Biochemist: The target is an archaeal phosphoribosyl-ATP pyrophosphatase, or possibly one domain of it: MSGDGHDGDEVLDELFEVIESRKEELPDGSYTASLFTHEKGENAVLEKLGEETTELLLAAKDDDDEELAHEAADIVYHLLVLLSMKDMELADLRAELRKRR

The starting binder is an antibody Fv: VH: QVQLVQSGAEVKKPGSSVKVSCKASGGTFRHYVFSWVRQAPGQGLEWMGGILTRFGAANYAQKFQGRVTITADESTSTAYMELSSLRSEDTAVYYCARDRNEYDFFTDYFGYGLEIWGQGTTVTVSS VL: QSALTQPASVSASPGQSITISCTGTSSDIGRYDSVSWYQQHPGKAPKLLIFDVSKRPSGVSHRFSGSKSGNTASLTISGLQAEDEADYYCSSLDSNFRAVFGTGTKVTVL

A model of the two together, with the target as the first chain:
Amino acid sequence: MSGDGHDGDEVLDELFEVIESRKEELPDGSYTASLFTHEKGENAVLEKLGEETTELLLAAKDDDDEELAHEAADIVYHLLVLLSMKDMELADLRAELRKRR
Amino acid sequence: QVQLVQSGAEVKKPGSSVKVSCKASGGTFRHYVFSWVRQAPGQGLEWMGGILTRFGAANYAQKFQGRVTITADESTSTAYMELSSLRSEDTAVYYCARDRNEYDFFTDYFGYGLEIWGQGTTVTVSS
Amino acid sequence: QSALTQPASVSASPGQSITISCTGTSSDIGRYDSVSWYQQHPGKAPKLLIFDVSKRPSGVSHRFSGSKSGNTASLTISGLQAEDEADYYCSSLDSNFRAVFGTGTKVTVL
């Protein structure tokens, strides 16, 4: 683990580990696991991202900070699922962001 | 304050189906799991299934797989439970209940700490 | 899948303490700290008394306490009062993150 002050993104690493665990184990009652086995394939997640983005814009327009945070978290979660579906890692996202410094 | 109001009592014939509604008020619907729990006369509580309302993701107890369908309508803050191929042993009070906490991506828990309960809907199956 | 096992009934006099057991398996109670307890008076919806094995929701009396050891959870009601006469149910998550209820215990205050 890097010691360069990433305190705020430890929760993202933990979430990604949970997502990866669900992808591998596929427990029957898990929403996350159901996304990996969905008959629509990755389109299930892509549709959710579209819906959540619309709700985020509405929450922002309505100045609903609580709903904005919920929608932002839902977007981040489904984005991480998509990365996992593509066999990408959170490190790939970090690498891309670092290029923009 | 959160309240769950269920649809009224129903009398049904064997072989038919029933759909019970559960309307949430108080603005806490879309990020929670809503469960359906039934109780036959003189019997215990039985978890039937639940739905993560925001994503429409349902999880059913194995006993009810194939006969129960749980859905949610975010625009009306209403959850629904439909039970098909009714038999006399399906006579019961049907409760909806909401989990205490919002759905947790890290745990995937359904039916965890059911804190808010509807008043119950009596369904009687008789010929 | 299978209901958690509880004693069918427990009786005691006012002021005494009782303990209700709830026995599952290593795949539910033994695996997760997800035990909840519910109180149900006749004709009423259940009321959550305990969650996360031992935590009380706001407004629930300190006379109610929960614990677990291995595959068995326990609800203790201390200082038993007449209004504690009710049915009590435990619940836990199973290995597929589904809730399962116990068989229920009728508490009678003598």
């Amino acid at each position: 683990m890097s010691g360069d002050g990433h305190d705020g993104d430890e929760v993202l690493d933990e979430l990604f580990e949970v997502i990866e665990s669900r992808k591998e184990e596929l427990p029957d009652g898990s929403y996350t696991a159901s996304l990996f086995t969905h008959e629509k394939g990755e389109n299930a997640v892509l549709e959710k991202l579209g819906e959540e983005t619309t709700e985020l814009l509405l929450a922002a327009k309505d100045d609903d900070d609580e709903e904005l945070a919920h929608e932002a978290a839902d977007i981040v979660y489904h984005l991480l699922v998509l990365l996992s579906m593509k066999d990408m890692e959170l490190a790939d996202l970090r690498a891309e962001l670092r290029k923009r410094r | 304050q959160v309240q769950l109001v269920q649809s009224g009592a129903e009398v049904k014939k064997p072989g038919s189906s029933v759909k019970v509604s559960c309307k949430a008020s108080g603005g806490t619907f879309r990020h929670y799991v809503f469960s359906w729990v039934r109780q036959a006369p003189g019997q215990g509580l039985e978890w039937m299934g639940g739905i993560l309302t925001r994503f429409g993701a349902a999880n059913y107890a194995q006993k009810f797989q194939g006969r129960v369908t749980i859905t949610a309508d975010e625009s009306t803050s209403t959850a629904y439970m439909e039970l098909s191929s009714l038999r006399s042993e399906d006579t019961a009070v049907y409760y909806c209940a909401r989990d205490r906490n919002e759905y947790d991506f890290f745990t995937d828990y359904f039916g965890y700490g059911l804190e808010i309960w509807g008043q119950g809907t009596t369904v009687t199956v008789s010929s | 899948q299978s209901a958690l096992t509880q004693p069918a009934s427990v009786s005691a006099s006012p002021g005494q303490s009782i303990t209700i057991s709830c026995t599952g398996t290593s795949s539910d109670i033994g695996r997760y700290d997800s035990v909840s307890w519910y109180q149900q008076h006749p004709g009423k919806a259940p009321k959550l008394l305990i969650f996360d094995v031992s935590k009380r929701p706001s407004g629930v009396s300190h006379r109610f306490s929960g614990s677990k050891s291995g595959n068995t959870a326990s609800l203790t009601i201390s200082g038993l009062q007449a209004e504690d006469e009710a049915d009590y149910y435990c619940s836990s998550l199973d290995s597929n993150f589904r809730a399962v209820f116990g068989t229920g215990t009728k508490v009678t205050v003598l």

Where do they meet?

Structural biologist: On a largely helical surface with an acidic patch (Glu67, Glu71, Asp74), a partly nonpolar stretch (Val11, Glu14, Leu15), and a loop from Pro27 to Ser30, flanked by Arg22 and Tyr31. Target residues have no prefix, while H: and L: mark the antibody's heavy and light chains, each numbered sequentially. All structures and binding effects here are computed, not measured. Each variant is built on and compared with the incumbent, the best design so far.

Biochemist: What does H:F105L do in CDR-H3?

Structural biologist: It is predicted to be harmless. H:Phe105 lies against Asp74 and Tyr77. Leucine keeps only Tyr77, while H:Arg54 settles against Asp74, so the ring seems dispensable. The starting design remains the incumbent.

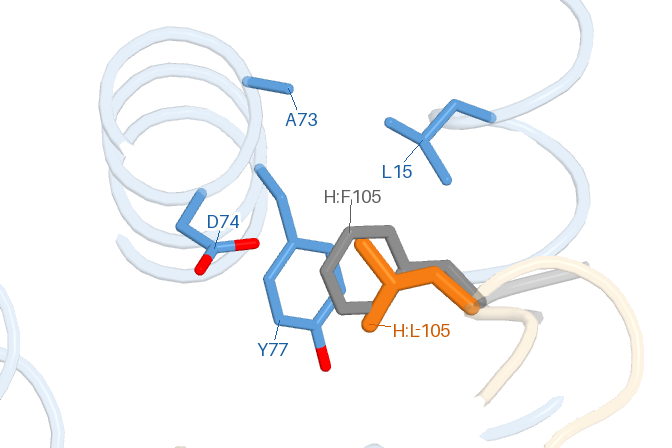
H:F105L near Asp74 and Tyr77, with the old side chain in gray, the new one in orange and target residues in blue. Each close-up shows one of several predicted models, with close polar atoms joined by dashes; a bond that most other predictions lack is treated as absent in the text.

Biochemist: And H:D108V, in the same loop?

Structural biologist: That is predicted to weaken binding greatly, and it is dropped. H:Asp108 forms a salt bridge with Arg22 and a hydrogen bond with Ser30. Valine's side chain can make neither, a likely cause, though its placement is too uncertain to describe new contacts.

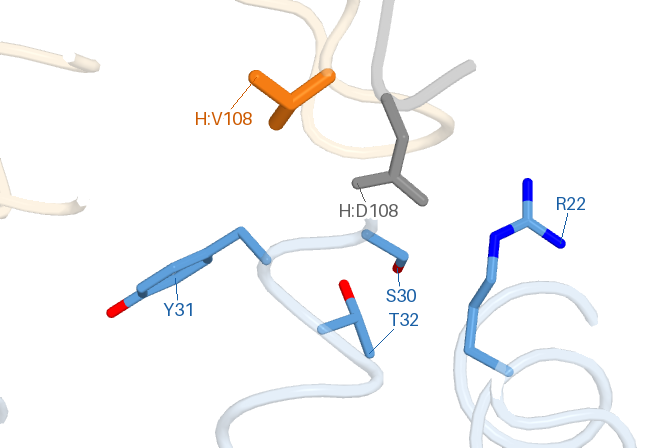
H:D108V with Arg22, Ser30, Tyr31 and Thr32.

Biochemist: How does H:F105T fare?

Structural biologist: Affinity is expected to stay about level, so the incumbent stands. Like leucine, threonine keeps Tyr77 and gives up Asp74. Elsewhere, H:Arg30 gains a salt bridge to Glu52 and H:Arg54 loses one to Glu71. Apparently a much smaller side chain suffices here.

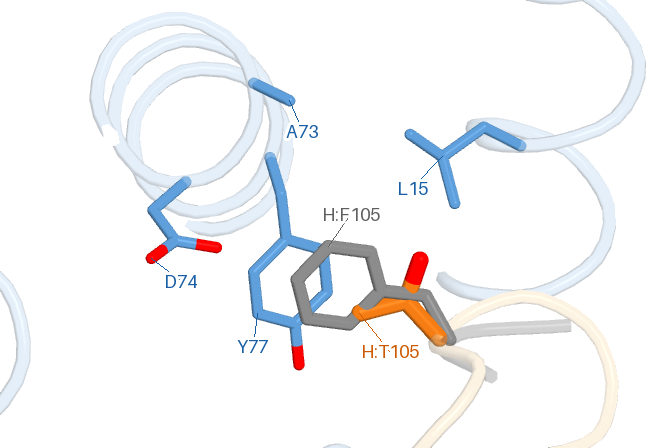
H:F105T beside Asp74 and Tyr77.

Biochemist: What about H:L52M in CDR-H2?

Structural biologist: It is predicted to be neutral and is not kept. Leucine only grazes Tyr31, whereas the longer methionine rests against it. H:Tyr103 also gains a hydrogen bond to Asp74, and H:Phe110 reaches Gly29. Why these additions bring no benefit is unclear.

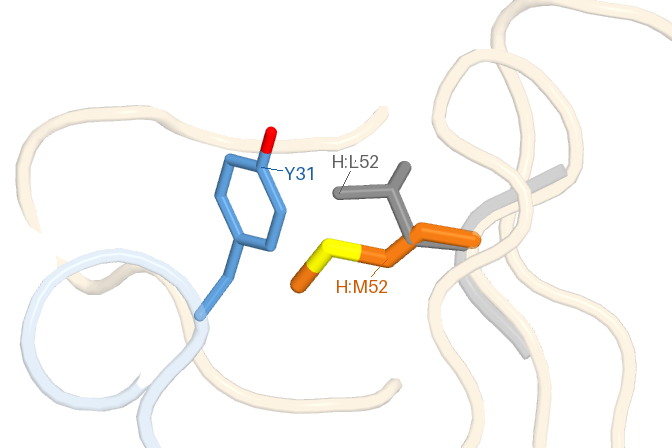
H:L52M next to Tyr31.

Biochemist: What happens with H:D108P?

Structural biologist: The mutation is predicted to impair binding, so aspartate stays. Proline merely brushes Arg22, with no salt bridge and no hydrogen bond to Ser30. As with valine, losing the carboxylate probably leaves those polar groups without a suitable partner.

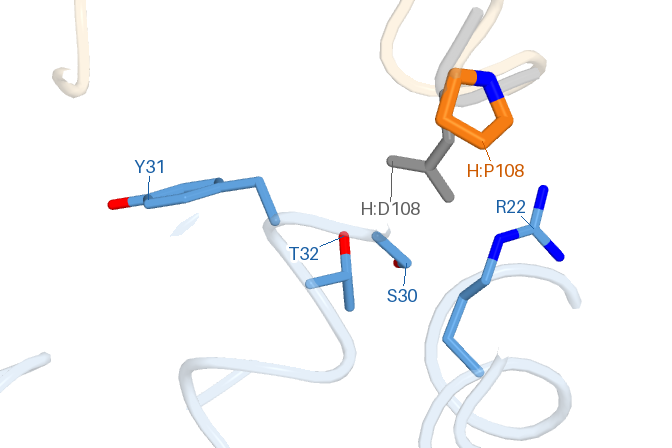
H:D108P with Arg22, Ser30, Tyr31 and Thr32.

Biochemist: And H:D108I?

Structural biologist: It is expected to reduce affinity sharply and is discarded. The model cannot place it reliably. All three replacements lack aspartate's ability to pair with Arg22 and Ser30, suggesting that nonpolar bulk is no substitute for that chemistry.

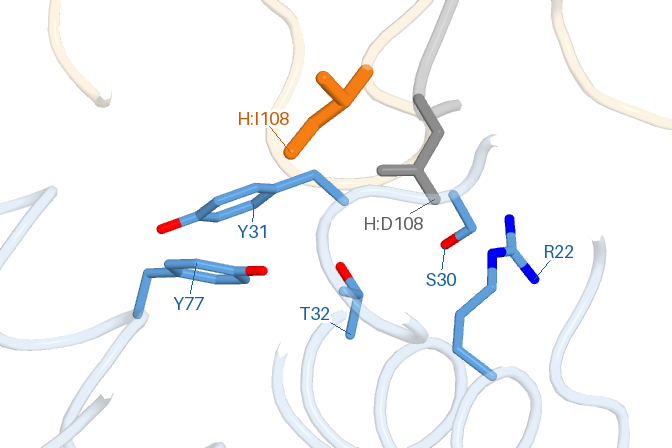
H:D108I with Arg22, Ser30, Tyr31, Thr32 and Tyr77.

Biochemist: Back in CDR-H2, what comes of H:F55L?

Structural biologist: Predicted binding hardly changes, and phenylalanine stays. Its ring touches Tyr31, Lys48, Asp74 and His78. Leucine retains just Tyr31 and the hydrogen bond from its own backbone to Lys48. H:Arg54 loses its Glu71 salt bridge but leans on Asp74, and H:Phe105 reaches Tyr31, so neighbors may compensate.

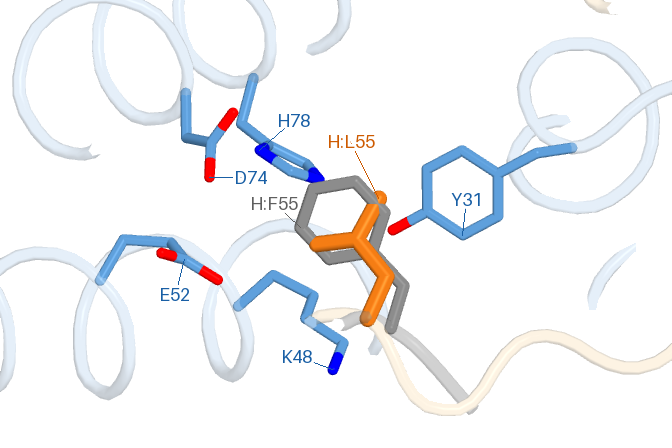
H:F55L among Tyr31, Lys48, Asp74 and His78.

Biochemist: What does L:R98Y do in CDR-L3?

Structural biologist: This one is predicted to be harmless, without displacing the incumbent. Arginine's salt bridge to Asp28 gives way to a ring lying against Asp28 and Gly29, and H:Arg54 gains contact with Asp74. Covering the target loop may be worth about as much as pairing with its charge.

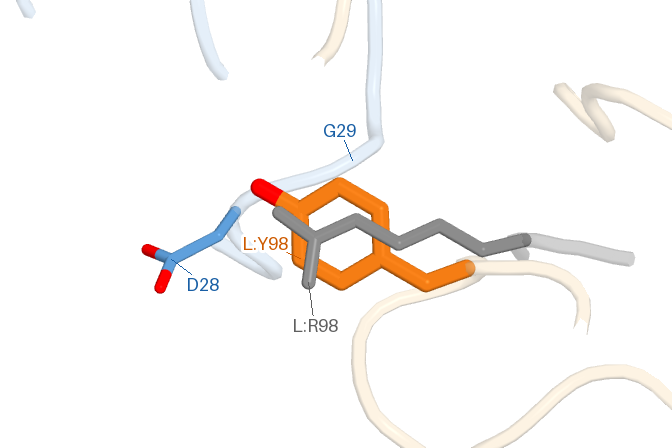
L:R98Y beside Asp28 and Gly29.

Biochemist: And the combination L:F97S/L:R98Y?

Structural biologist: No real change in affinity is expected, and neither mutation is kept. L:Phe97 spans Arg22, Pro27, Gly29 and Ser30, while serine makes no lasting contact. The tyrosine sits as before, and L:Asn96 loses its hydrogen bond to the Asp28 backbone. Since L:R98Y alone is also neutral, the phenylalanine seems to matter less than its contacts suggest.

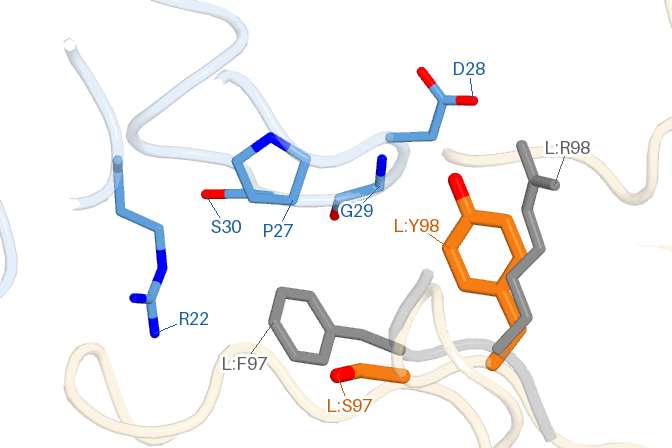
L:F97S/L:R98Y with Arg22 and the loop from Pro27 to Ser30.

Biochemist: What about H:T107Y in CDR-H3?

Structural biologist: It is predicted to leave binding much the same, so threonine stays. Threonine only skims Arg22, and tyrosine finds no stable partner, although H:Arg30 picks up contact with Glu55. The larger side chain seems to have little to engage.

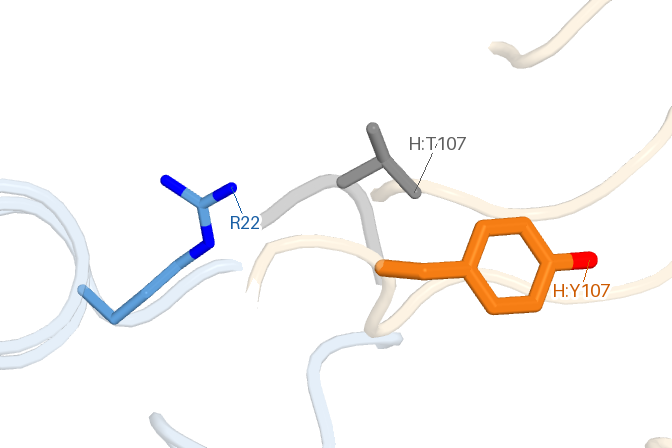
H:T107Y near Arg22.

Biochemist: How does H:L52V/H:R54P turn out?

Structural biologist: The pair is predicted to be neutral and is set aside. Valine loses leucine's faint contact with Tyr31. Proline gives up arginine's salt bridges to Glu71 and Asp74 and only grazes Lys48 and Glu52, while L:Asn96 loses its backbone hydrogen bond with Gly29. H:Arg30 now pairs with Glu52 and touches Glu55, which may offset the losses.

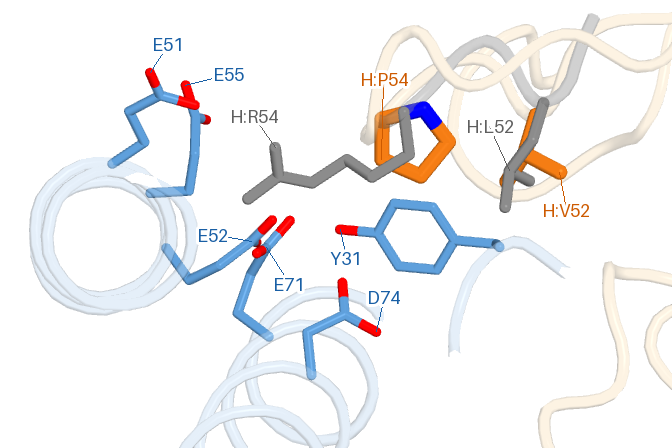
H:L52V/H:R54P with Tyr31, Glu52, Glu71 and Asp74.

Biochemist: And H:Y103F/L:R98K, across both CDR3 loops?

Structural biologist: Together they are predicted to strengthen binding, and this variant becomes the incumbent. H:Tyr103 hardly reaches Tyr31, but phenylalanine, lacking the hydroxyl, sits against it. Lysine keeps the Asp28 salt bridge and also lies along Asp28 and Gly29, combining charge pairing with coverage. Either could help, and neither is tested alone.

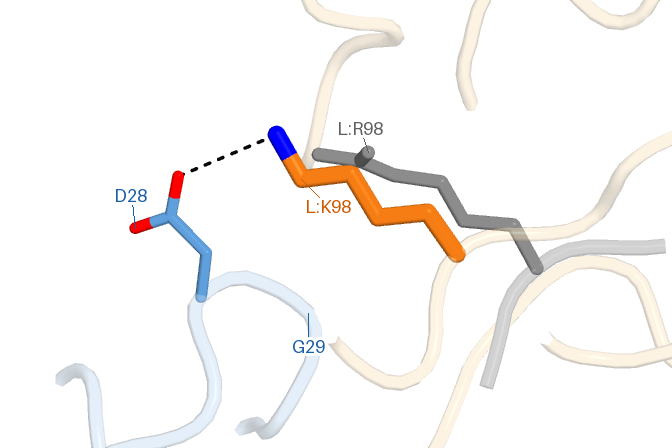
L:R98K beside Asp28 and Gly29.

Biochemist: On that background, what does H:A57G/H:F103V do?

Structural biologist: It is predicted to be very harmful, and the incumbent stands. H:Ala57 in CDR-H2 and H:Phe103 both rest on Tyr31. Glycine scarcely reaches it and valine has no persistent target contact. Stripping nonpolar cover from that ring is a plausible cause, but the blame cannot be divided.

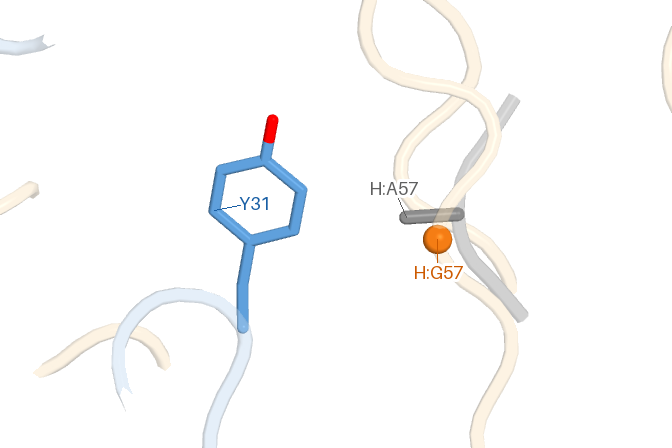
H:A57G next to Tyr31.

Biochemist: What about H:N101D in CDR-H3?

Structural biologist: Affinity is expected to be essentially unchanged, so asparagine stays. Neither residue holds a contact with the target, and the new charge presumably lies too far away to matter.

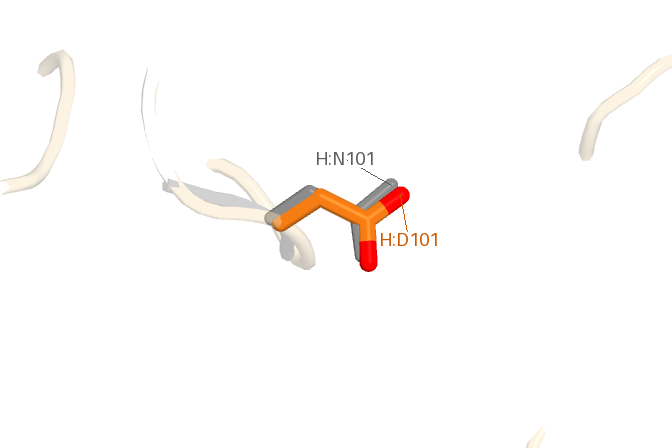
H:N101D, with no target residue close enough to be drawn.

Biochemist: And H:L52G/H:F106Y?

Structural biologist: This variant is predicted to impair binding severely and is dropped. In the incumbent, H:Leu52 lies against Tyr31, a contact glycine loses. H:Phe106 covers Val11, Glu14 and Leu15, whereas tyrosine hydrogen-bonds to the Val11 backbone and covers Glu14, Leu15 and Val18. H:Phe105 gains Leu15 and Ala73, but H:Phe55 no longer rests on Lys48, and L:Asn96 and L:Phe97 lose contacts with Gly29. Uncovering Tyr31, loosening CDR-H2 or placing a hydroxyl among nonpolar residues could each contribute.

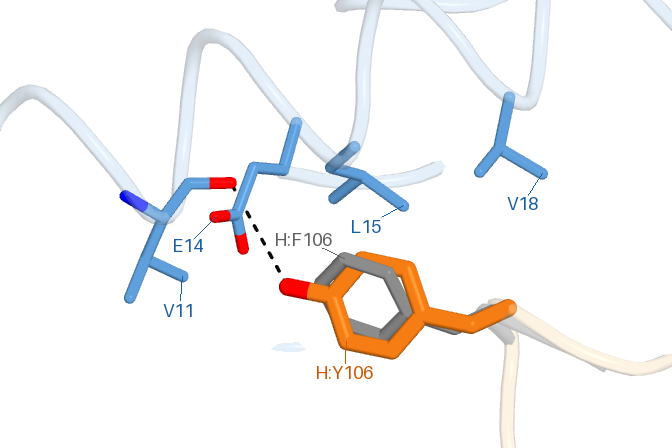
H:F106Y with Val11, Glu14, Leu15 and Val18.

Biochemist: What does H:L52I do?

Structural biologist: It is expected to enhance affinity, giving a new incumbent. Isoleucine contacts Tyr31 just as leucine does, while H:Arg54 loses its Glu71 salt bridge and H:Phe55 stops resting on Lys48. The contacts do not explain the gain. Isoleucine's particular shape may simply fit this spot better.

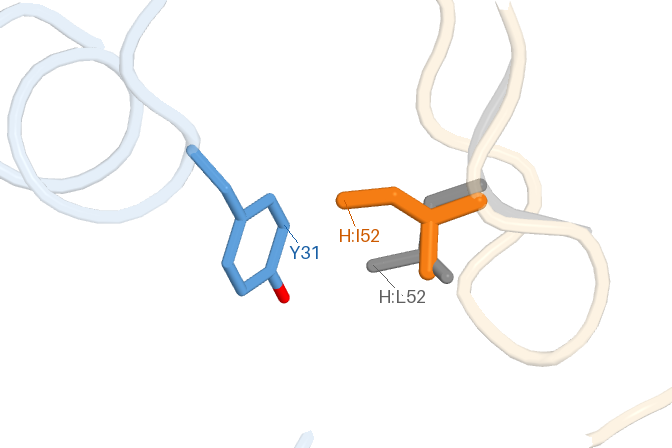
H:L52I next to Tyr31.

Biochemist: And next door, H:T53V?

Structural biologist: That mutation is predicted to improve binding and is kept. Neither threonine nor valine engages the target. However, H:Arg54 regains its salt bridge to Glu71, adds one to Glu67 and lies against His70, while the H:Thr107 backbone loses a hydrogen bond to Arg22. Swapping a hydroxyl for a methyl may act indirectly, by repositioning the neighboring arginine.

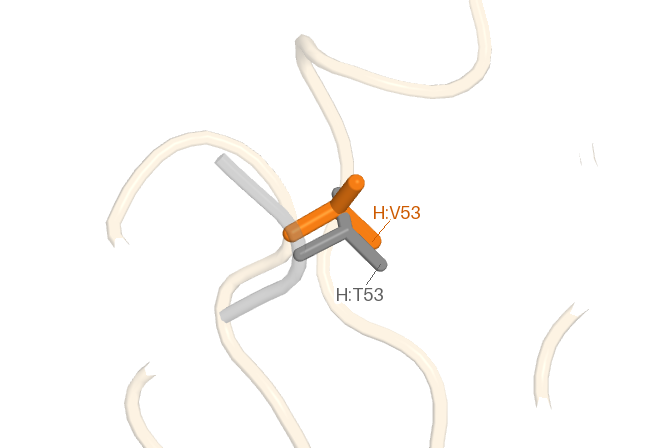
H:T53V, with no target residue near enough to be drawn.

Biochemist: Which design is best overall?

Structural biologist: The one carrying H:L52I/H:T53V/H:Y103F/L:R98K. It is predicted to bind far more strongly than the start, and its interface is modelled with confidence. Its sequence is: VH: QVQLVQSGAEVKKPGSSVKVSCKASGGTFRHYVFSWVRQAPGQGLEWMGGIIVRFGAANYAQKFQGRVTITADESTSTAYMELSSLRSEDTAVYYCARDRNEFDFFTDYFGYGLEIWGQGTTVTVSS VL: QSALTQPASVSASPGQSITISCTGTSSDIGRYDSVSWYQQHPGKAPKLLIFDVSKRPSGVSHRFSGSKSGNTASLTISGLQAEDEADYYCSSLDSNFKAVFGTGTKVTVL

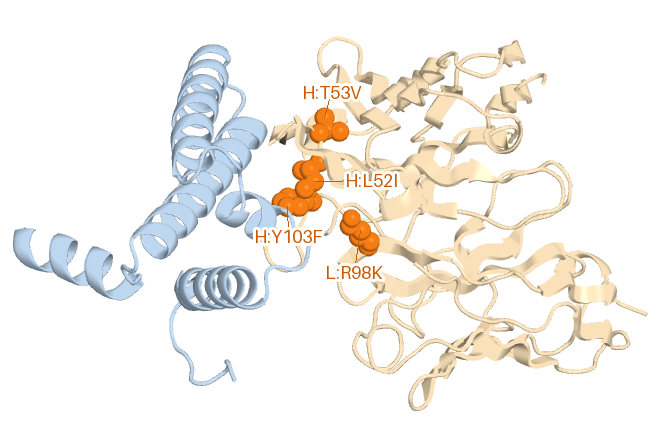
The whole final complex, with the target in pale blue, the binder in pale orange and side chains that differ from the start as orange spheres.

Biochemist: So what does this target want from a binder?

Structural biologist: The predictions most clearly favor keeping H:Asp108, which in the final model pairs with Arg22 and hydrogen-bonds to Ser30, Thr32 and the nearby backbone. They also favor nonpolar cover around Tyr31, supplied by H:Ile52, H:Phe55, H:Ala57, H:Phe103 and H:Phe110, with valine at H:53 alongside.

H:Arg30 and H:Arg54 meet the acidic patch, although the latter can be lost in one paired variant without predicted cost. L:Lys98 offers both charge and coverage at Asp28 and Gly29, and H:Phe106 covers Val11 and Leu15. Positions H:55, H:101, H:105, H:107 and L:97 tolerate the replacements tried, so extensive contact does not always mean importance.

The predictions argue against nonpolar residues at H:108, against shrinking H:57 and H:103 together, and against combining glycine at H:52 with tyrosine at H:106.